The target is YojE from Bacillales, possibly a single domain of it: MEKENVNYQQLLEEYRSIWNNRLLTAKDQTSEETLIQAIKRELLDENSHPRIRKDKYEKFYSAVKRVTASQISNESKVKFIEMHIEMMEEIS

The starting antibody Fv, numbered sequentially along each chain, was: VH: EVQLVESGGGLVQPGGSLRLSCAASGFTFRRARFHWVRQAPGKGLEWVASIYPYYGETSYADSVKGRFTISADTSKNTAYLQMNSLRAEDTAVYYCARNFPLIPPRASRTLNYWGQGTLVTVSS VL: DIQMTQSPSSLSASVGDRVTITCRASQSISSLLAWYQQKPGKAPKLLIYSTSTLQSGVPSRFSGSRSGTDFTLTISSLQPEDFATYYCQQRESSVITFGQGTKVEIK

Folding the sequences together gives this model.
Amino acid sequence: MEKENVNYQQLLEEYRSIWNNRLLTAKDQTSEETLIQAIKRELLDENSHPRIRKDKYEKFYSAVKRVTASQISNESKVKFIEMHIEMMEEIS
Amino acid sequence: EVQLVESGGGLVQPGGSLRLSCAASGFTFRRARFHWVRQAPGKGLEWVASIYPYYGETSYADSVKGRFTISADTSKNTAYLQMNSLRAEDTAVYYCARNFPLIPPRASRTLNYWGQGTLVTVSS
Amino acid sequence: DIQMTQSPSSLSASVGDRVTITCRASQSISSLLAWYQQKPGKAPKLLIYSTSTLQSGVPSRFSGSRSGTDFTLTISSLQPEDFATYYCQQRESSVITFGQGTKVEIK
């Protein structure tokens, strides 16, 4: 089954809601780019002081727990988990 | 260096089928988004379909939905366009093009590399 | 779908002229617009993305700007190699759309 016409604007709004985090969309970024950047920042714990940053695997575990516990559709949950897995592969 | 090489174009009768190939090299295939863009003789550019092989994520122009299928074989570093129920208005040069990488995020859906194109002629 | 209306359809100019091409989006696309150059018998080539960012290797005589939903490609001093057809392209949506093209010809 093909995954046609993924709605990244909806995914970004769901991400903002789940993380209670209002990310400003840069004028030069799509919703997809903004979402990818937010996931990278979260997994690398970039909003924390460098000396107290949590390990990326701990952050990944917490992200999966948060996504699976959320009230979004199963299709959106799968997509978020896939995006986090892809990011973990990139930053590893 | 990045290379995209299209093949599979030719002459076909209305109602017929063709499969186009886009052989890719010089980059990580599964993490690139690929696009087919066509240009009818003397006309402008028309986007046809896109794929992100990592997820199998696809999208299609309304003009080709139900008739064309984009796919990818990561083991061969090749994207495909299966074209069925061809019509005269499908006559065009078909280009394969690639996005900037999505990780790290950059200008998504910006076509920074293009192949040389393959001609499809649909005629009786 | 987001429609891109490009003007003019063609223009004639001399080497050294300042050339301006306009593209209008049917709805807000923020700054998510690219410009392509295509010479006869060749594939398109990316010139500018995100409204005003020059692709690597593109001469500084090319520039891009935005006013609301109106986008402009400017060539400050036209060179012989700039005679080509130019296309704008929106990238806000997964349904990619191009303008109809502007042919720049030698006067």

All structures and effects described here came from computation rather than experiment.

## Round 1: Positions 58 and 108

Heavy-chain T58I + S108A ranked worse than the starting design. Thr58 in CDR-H2 had made backbone hydrogen bonds with target Lys3 and Asn5, while Ser108 in CDR-H3 hydrogen-bonded to target Thr30 and Glu33. The variant could not be placed reliably. Losing the serine hydroxyl was a plausible cost, though neither substitution was tested alone.

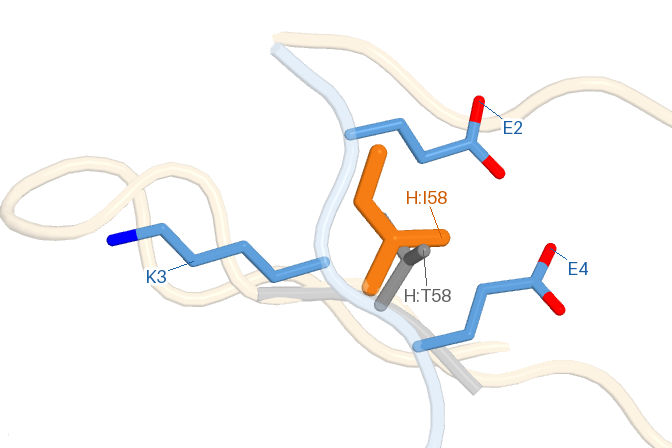
Heavy-chain T58I near target Glu2, Lys3 and Glu4, with the old side chain gray, the new one orange and the target blue. In every panel, a dashed line is a polar contact in that particular model; only those that persist from model to model count as bonds in the text.

## Round 2: CDR-H3 side chains

Heavy-chain L102Q + S108F was predicted to be strongly deleterious. Leu102 had grazed target Glu32 and Ile36, and Ser108 sat against target Glu33. No dependable pose emerged. Phenylalanine lacks a hydroxyl and may have been too bulky for the serine's place.

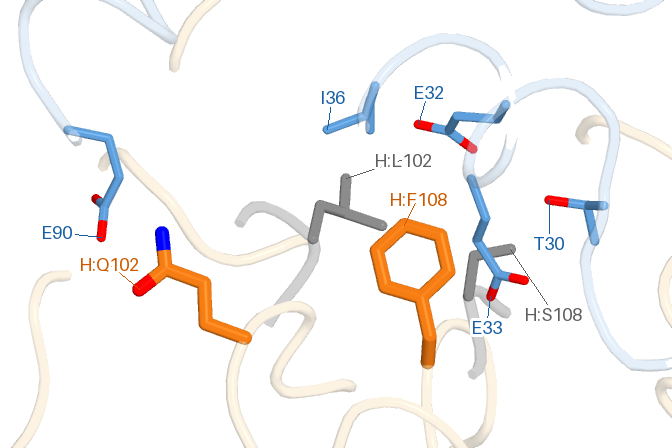
Heavy-chain L102Q + S108F, laid onto the earlier pose, near target Thr30, Glu32, Glu33, Ile36 and Glu90.

## Round 3: CDR-H2 and CDR-L1

With heavy-chain T58R + light-chain L32T, predicted binding was much weaker, and the binding mode became uncertain. Arginine put a long, charged side chain where Thr58 paired with the target's N-terminal backbone. The smaller, more polar threonine may also have covered target Gln29 and Thr30 less well than light-chain Leu32 had.

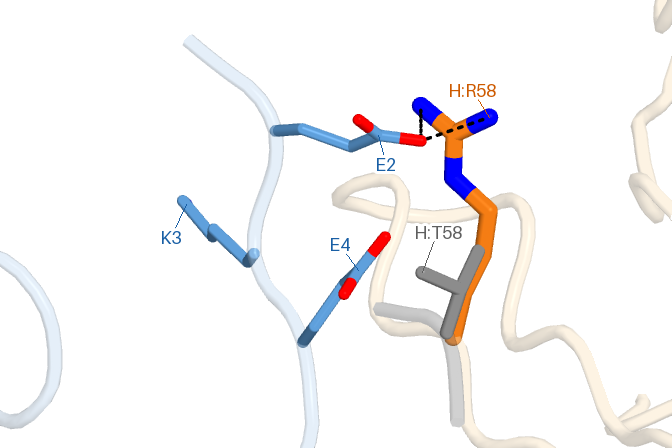
Heavy-chain T58R beside target Glu2, Lys3 and Glu4.

## Round 4: The third loop of each chain

Heavy-chain I103E + light-chain E92S ranked far worse and gave no trustworthy pose. Heavy-chain Ile103 had rested against target Glu86, Met87 and Glu90, whereas light-chain Glu92 had no consistent contact. Repulsion between the new glutamate and those acidic neighbors was a likely explanation.

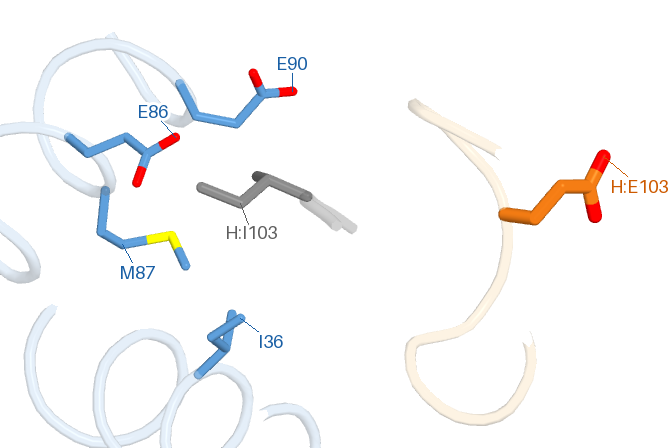
Heavy-chain I103E, laid onto the earlier pose, near target Ile36, Glu86, Met87 and Glu90.

## Round 5: Positions 106 and 94

Heavy-chain R106G + light-chain S94T was computed to be favorable and became the running best. Glycine, like the arginine before it, only brushed target Glu33. Light-chain Thr94 kept serine's faint contact with target Asn5 and also reached Val6.

Elsewhere, heavy-chain Tyr55 traded contact with target Lys79 for Glu86 and hydrogen-bonded to the Glu82 backbone, while heavy-chain Pro105 lost its packing against target Glu33. These small changes did not clearly explain the gain.

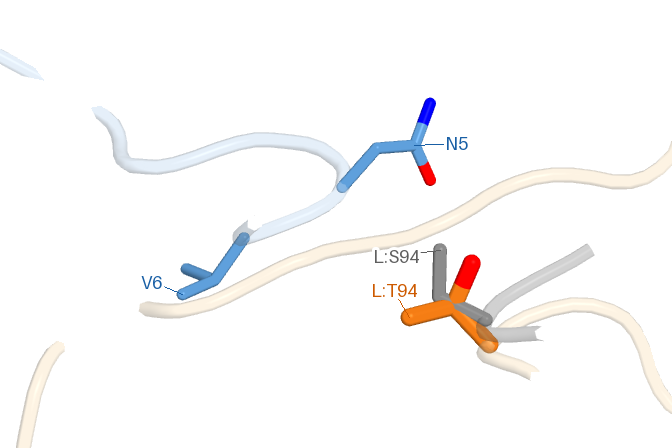
Light-chain S94T next to target Asn5 and Val6.

## Round 6: Positions 107 and 108

The predicted effect of heavy-chain A107L + S108R was strongly negative. Ala107 had lightly touched target Glu33, and Ser108 lay against it with a backbone hydrogen bond. Arginine could in principle pair with that glutamate, but the complex was no longer modelled with confidence. The larger side chains may have crowded the loop.

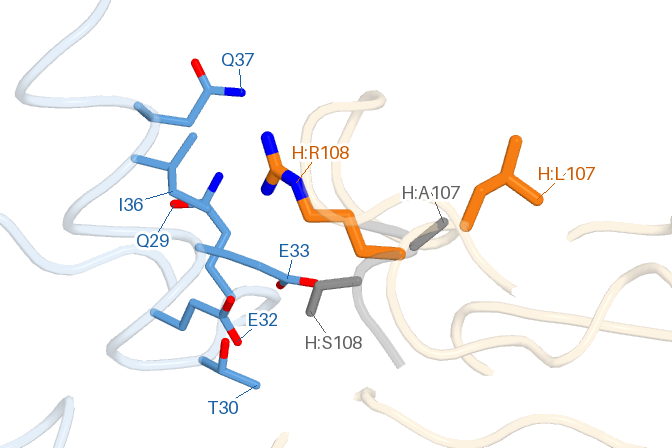
Heavy-chain A107L + S108R near target Gln29, Thr30, Glu32, Glu33, Ile36 and Gln37.

## Round 7: CDR-H1 and CDR-H2

Heavy-chain R31H + Y55F was computed to be highly unfavorable, leaving the pose unresolved. Arg31 had formed a salt bridge with target Glu90, which the shorter, mostly neutral histidine would struggle to keep. Phenylalanine retained Tyr55's ring but lacked the hydroxyl for hydrogen bonding around target Glu82, Met83 and Glu86. The two effects could not be separated.

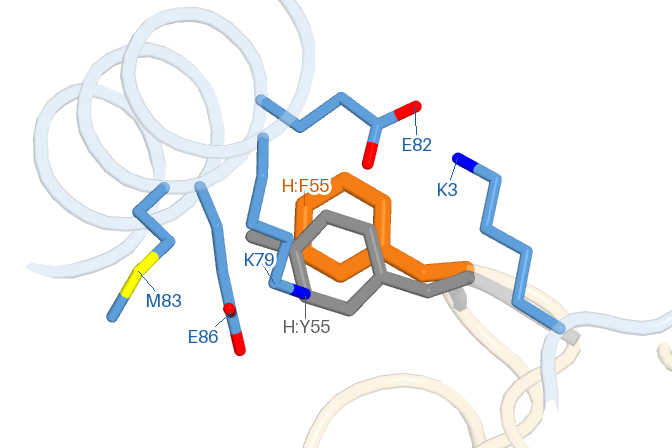
Heavy-chain Y55F among target Lys3, Lys79, Glu82, Met83 and Glu86.

## Round 8: Position 103

Heavy-chain I103A ranked better and was carried forward. In the running best, Ile103 had only skimmed target Glu90, and alanine just reached target Gln37 instead.

The larger changes came further along CDR-H3. Gly106 gained a backbone hydrogen bond to target Glu33 as Ser108 lost its own. Arg109 switched its salt bridge from target Glu32 to Glu33 and hydrogen-bonded to the Asp28 backbone. Trimming an underused side chain may have let the loop settle better, although heavy-chain Tyr54 lost its packing against target Glu89.

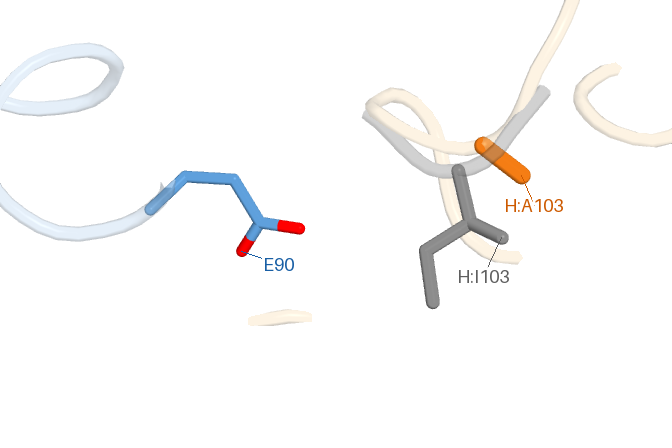
Heavy-chain I103A near target Glu90.

## Round 9: Positions 55 and 56

Predicted binding was far weaker with heavy-chain Y55E + G56F, and no reliable pose was found. Glutamate replaced a tyrosine lying against target Glu82 and Glu86, inviting repulsion. Gly56 had made a backbone hydrogen bond with target Lys3, a close approach that phenylalanine might have obstructed.

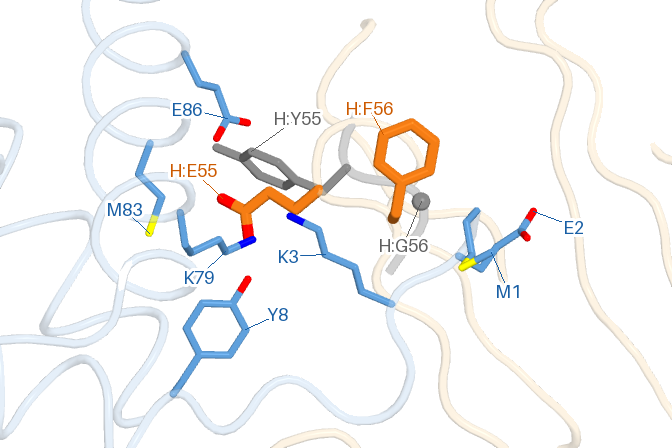
Heavy-chain Y55E + G56F, laid onto the earlier pose, near target Met1, Glu2, Lys3, Tyr8, Lys79, Met83 and Glu86.

## Round 10: Positions 58 and 59

Heavy-chain T58A + S59E was predicted to be deleterious. Alanine still touched target Glu2, but Thr58's backbone hydrogen bonds with target Lys3 and Asn5 were gone. Glu59 hydrogen-bonded to target Asn5, which serine had only grazed, and heavy-chain Tyr55 gained a backbone hydrogen bond to target Lys3. These gains apparently did not offset the lost pairing and the reduced packing against target Tyr8 and Met83.

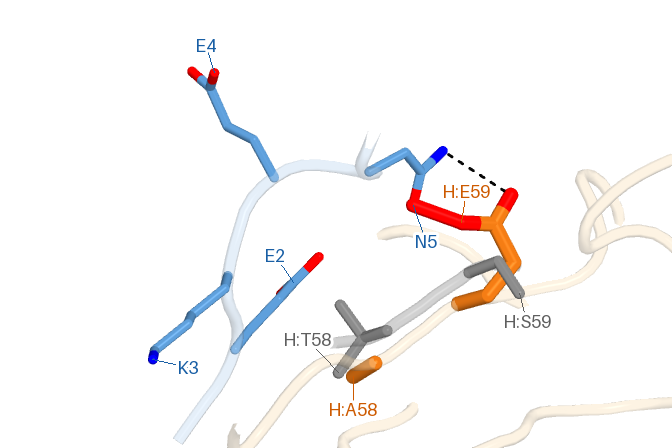
Heavy-chain T58A + S59E along target Glu2, Lys3, Glu4 and Asn5.

## Round 11: Positions 56 and 109

Heavy-chain G56D + R109K ranked far worse, and the pose shifted. Asp56 lost glycine's backbone hydrogen bond to target Lys3, and the pairing at heavy-chain Thr58 went with it. Lys109 touched target Glu33 but kept neither arginine's salt bridge nor its hydrogen bond to the target's Asp28 backbone. Positive charge alone did not preserve those contacts, perhaps because arginine's broad tip can reach several partners at once.

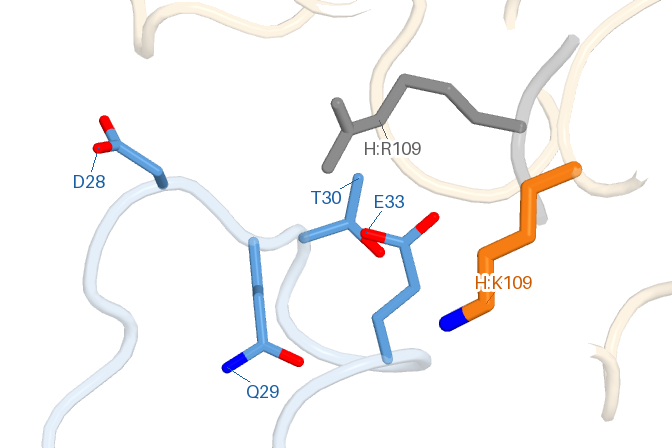
Heavy-chain R109K near target Asp28, Gln29, Thr30 and Glu33.

## Round 12: Position 54

On its own, heavy-chain Y54W had a negative predicted effect. Tyr54 had leaned on target Glu86 and hydrogen-bonded to Glu89. Tryptophan covered both but lost that bond. Heavy-chain Tyr55 and Arg109 also lost their hydrogen bonds to the target backbone, despite some added CDR-H3 packing. The tyrosine hydroxyl seemed more useful here than a larger ring.

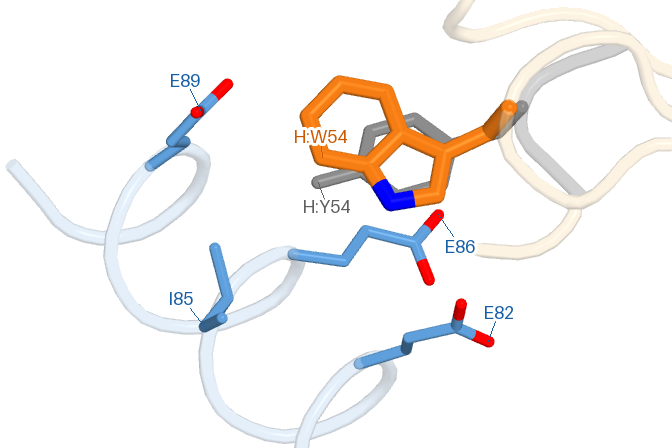
Heavy-chain Y54W against target Glu82, Ile85, Glu86 and Glu89.

## Round 13: CDR-H3 and CDR-L1

Heavy-chain R109G + light-chain L32P was predicted to be severely deleterious, with no convincing placement on the target. Glycine removed the side chain that linked target Asp28 and Glu33. Proline replaced the leucine resting on target Asp28 and Gln29 and may have distorted CDR-L1. Either substitution could have loosened the hold on this target loop.

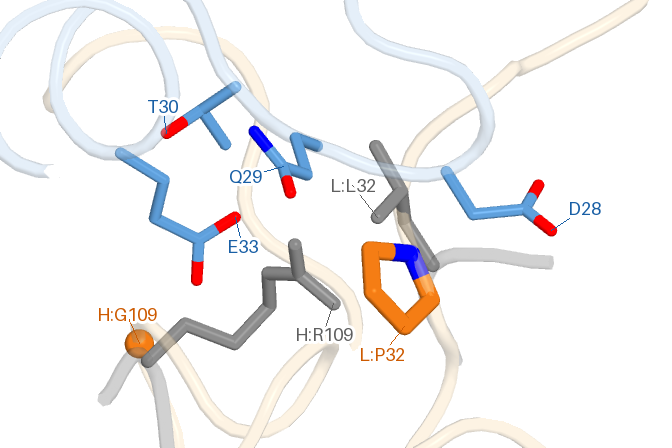
Heavy-chain R109G + light-chain L32P, laid onto the earlier pose, near target Asp28, Gln29, Thr30 and Glu33.

## Round 14: Positions 55 and 58

Heavy-chain Y55S + T58I was computed to be favorable and became the running best. Ser55 gave up tyrosine's contacts with target Glu82, Met83 and Glu86 and made a backbone hydrogen bond to target Lys3. Ile58 preserved the backbone pairing with target Lys3 and Asn5 and extended its packing from Glu2 to Glu4. Heavy-chain Tyr54 regained packing against target Glu89 and hydrogen-bonded to the Glu86 backbone.

CDR-H2 may thus have fitted the target's N-terminus better. T58I had also appeared in round 1, so its different outcome here pointed to the accompanying substitutions or the changed background.

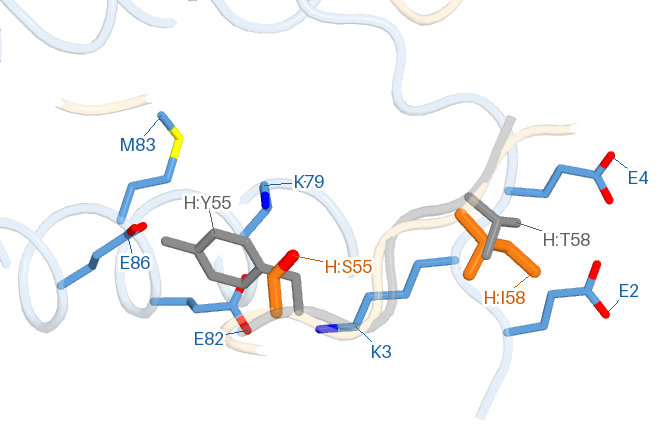
Heavy-chain Y55S + T58I near target Glu2, Lys3, Glu4, Lys79, Glu82, Met83 and Glu86.

## Round 15: Positions 102 and 91

Heavy-chain L102F + light-chain R91Y ranked far worse and adopted a different pose. Phe102 kept leucine's contacts with target Ile36, Glu86 and Glu90, adding Met87 and a backbone hydrogen bond to Gln37. Light-chain Tyr91 brushed target Asp28, where arginine had brushed Thr30. These contacts did not explain the drop, though the bulkier ring at 102 or the lost positive charge at 91 may have moved the antibody.

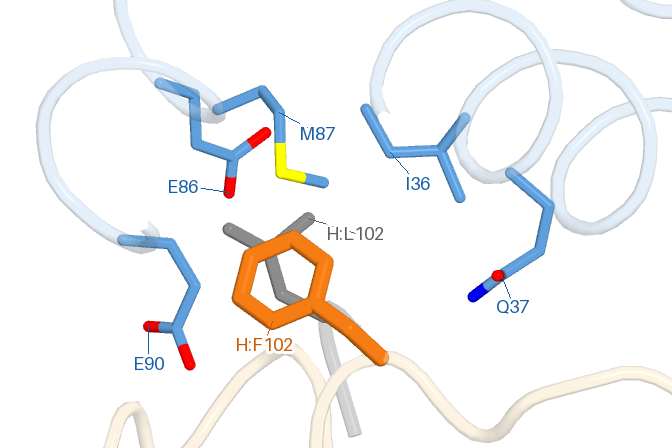
Heavy-chain L102F near target Ile36, Gln37, Glu86, Met87 and Glu90.

## The final design

The overall best came from round 14 and carried heavy-chain Y55S + T58I + I103A + R106G and light-chain S94T. It ranked far better than the start, with moderate confidence in its predicted interface.

Its sequence was: VH: EVQLVESGGGLVQPGGSLRLSCAASGFTFRRARFHWVRQAPGKGLEWVASIYPYSGEISYADSVKGRFTISADTSKNTAYLQMNSLRAEDTAVYYCARNFPLAPPGASRTLNYWGQGTLVTVSS VL: DIQMTQSPSSLSASVGDRVTITCRASQSISSLLAWYQQKPGKAPKLLIYSTSTLQSGVPSRFSGSRSGTDFTLTISSLQPEDFATYYCQQRESTVITFGQGTKVEIK

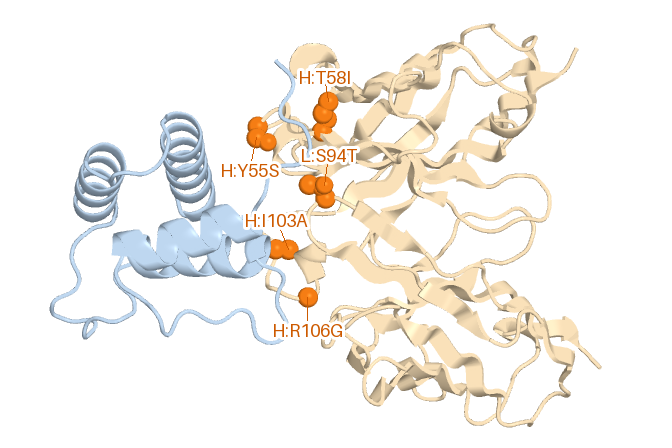
The final complex, with the target pale blue, the binder pale orange and side chains that differ from the start as orange spheres.

## What YojE wants from a binder

The predictions favored arginines and hydroxyl groups facing the target's acidic helices. Heavy-chain Arg31, Arg33 and Arg109 formed salt bridges with target Glu90, Glu32 and Glu33, respectively. Heavy-chain Tyr52, Tyr54 and Ser108 hydrogen-bonded to target Glu86, Glu89 and Glu33.

At the target's N-terminus, they favored backbone pairing with Lys3 and Asn5, supported by small residues at heavy-chain 55 and 56 and a branched one at 58. Heavy-chain Glu57 hydrogen-bonded to target Tyr8. Leucines provided packing, heavy-chain Leu102 against target Ile36 and light-chain Leu32 against target Asp28 to Thr30, alongside a CDR-H3 kept compact at 103 and 106.

The predictions argued against new acidic side chains near the target's glutamates, bulk at heavy-chain 56, 107 or 108, and replacing Arg109 or the interface leucines. Those warnings came from paired substitutions and so remained tentative. Only the benefit of heavy-chain I103A and the cost of Y54W were computed in isolation.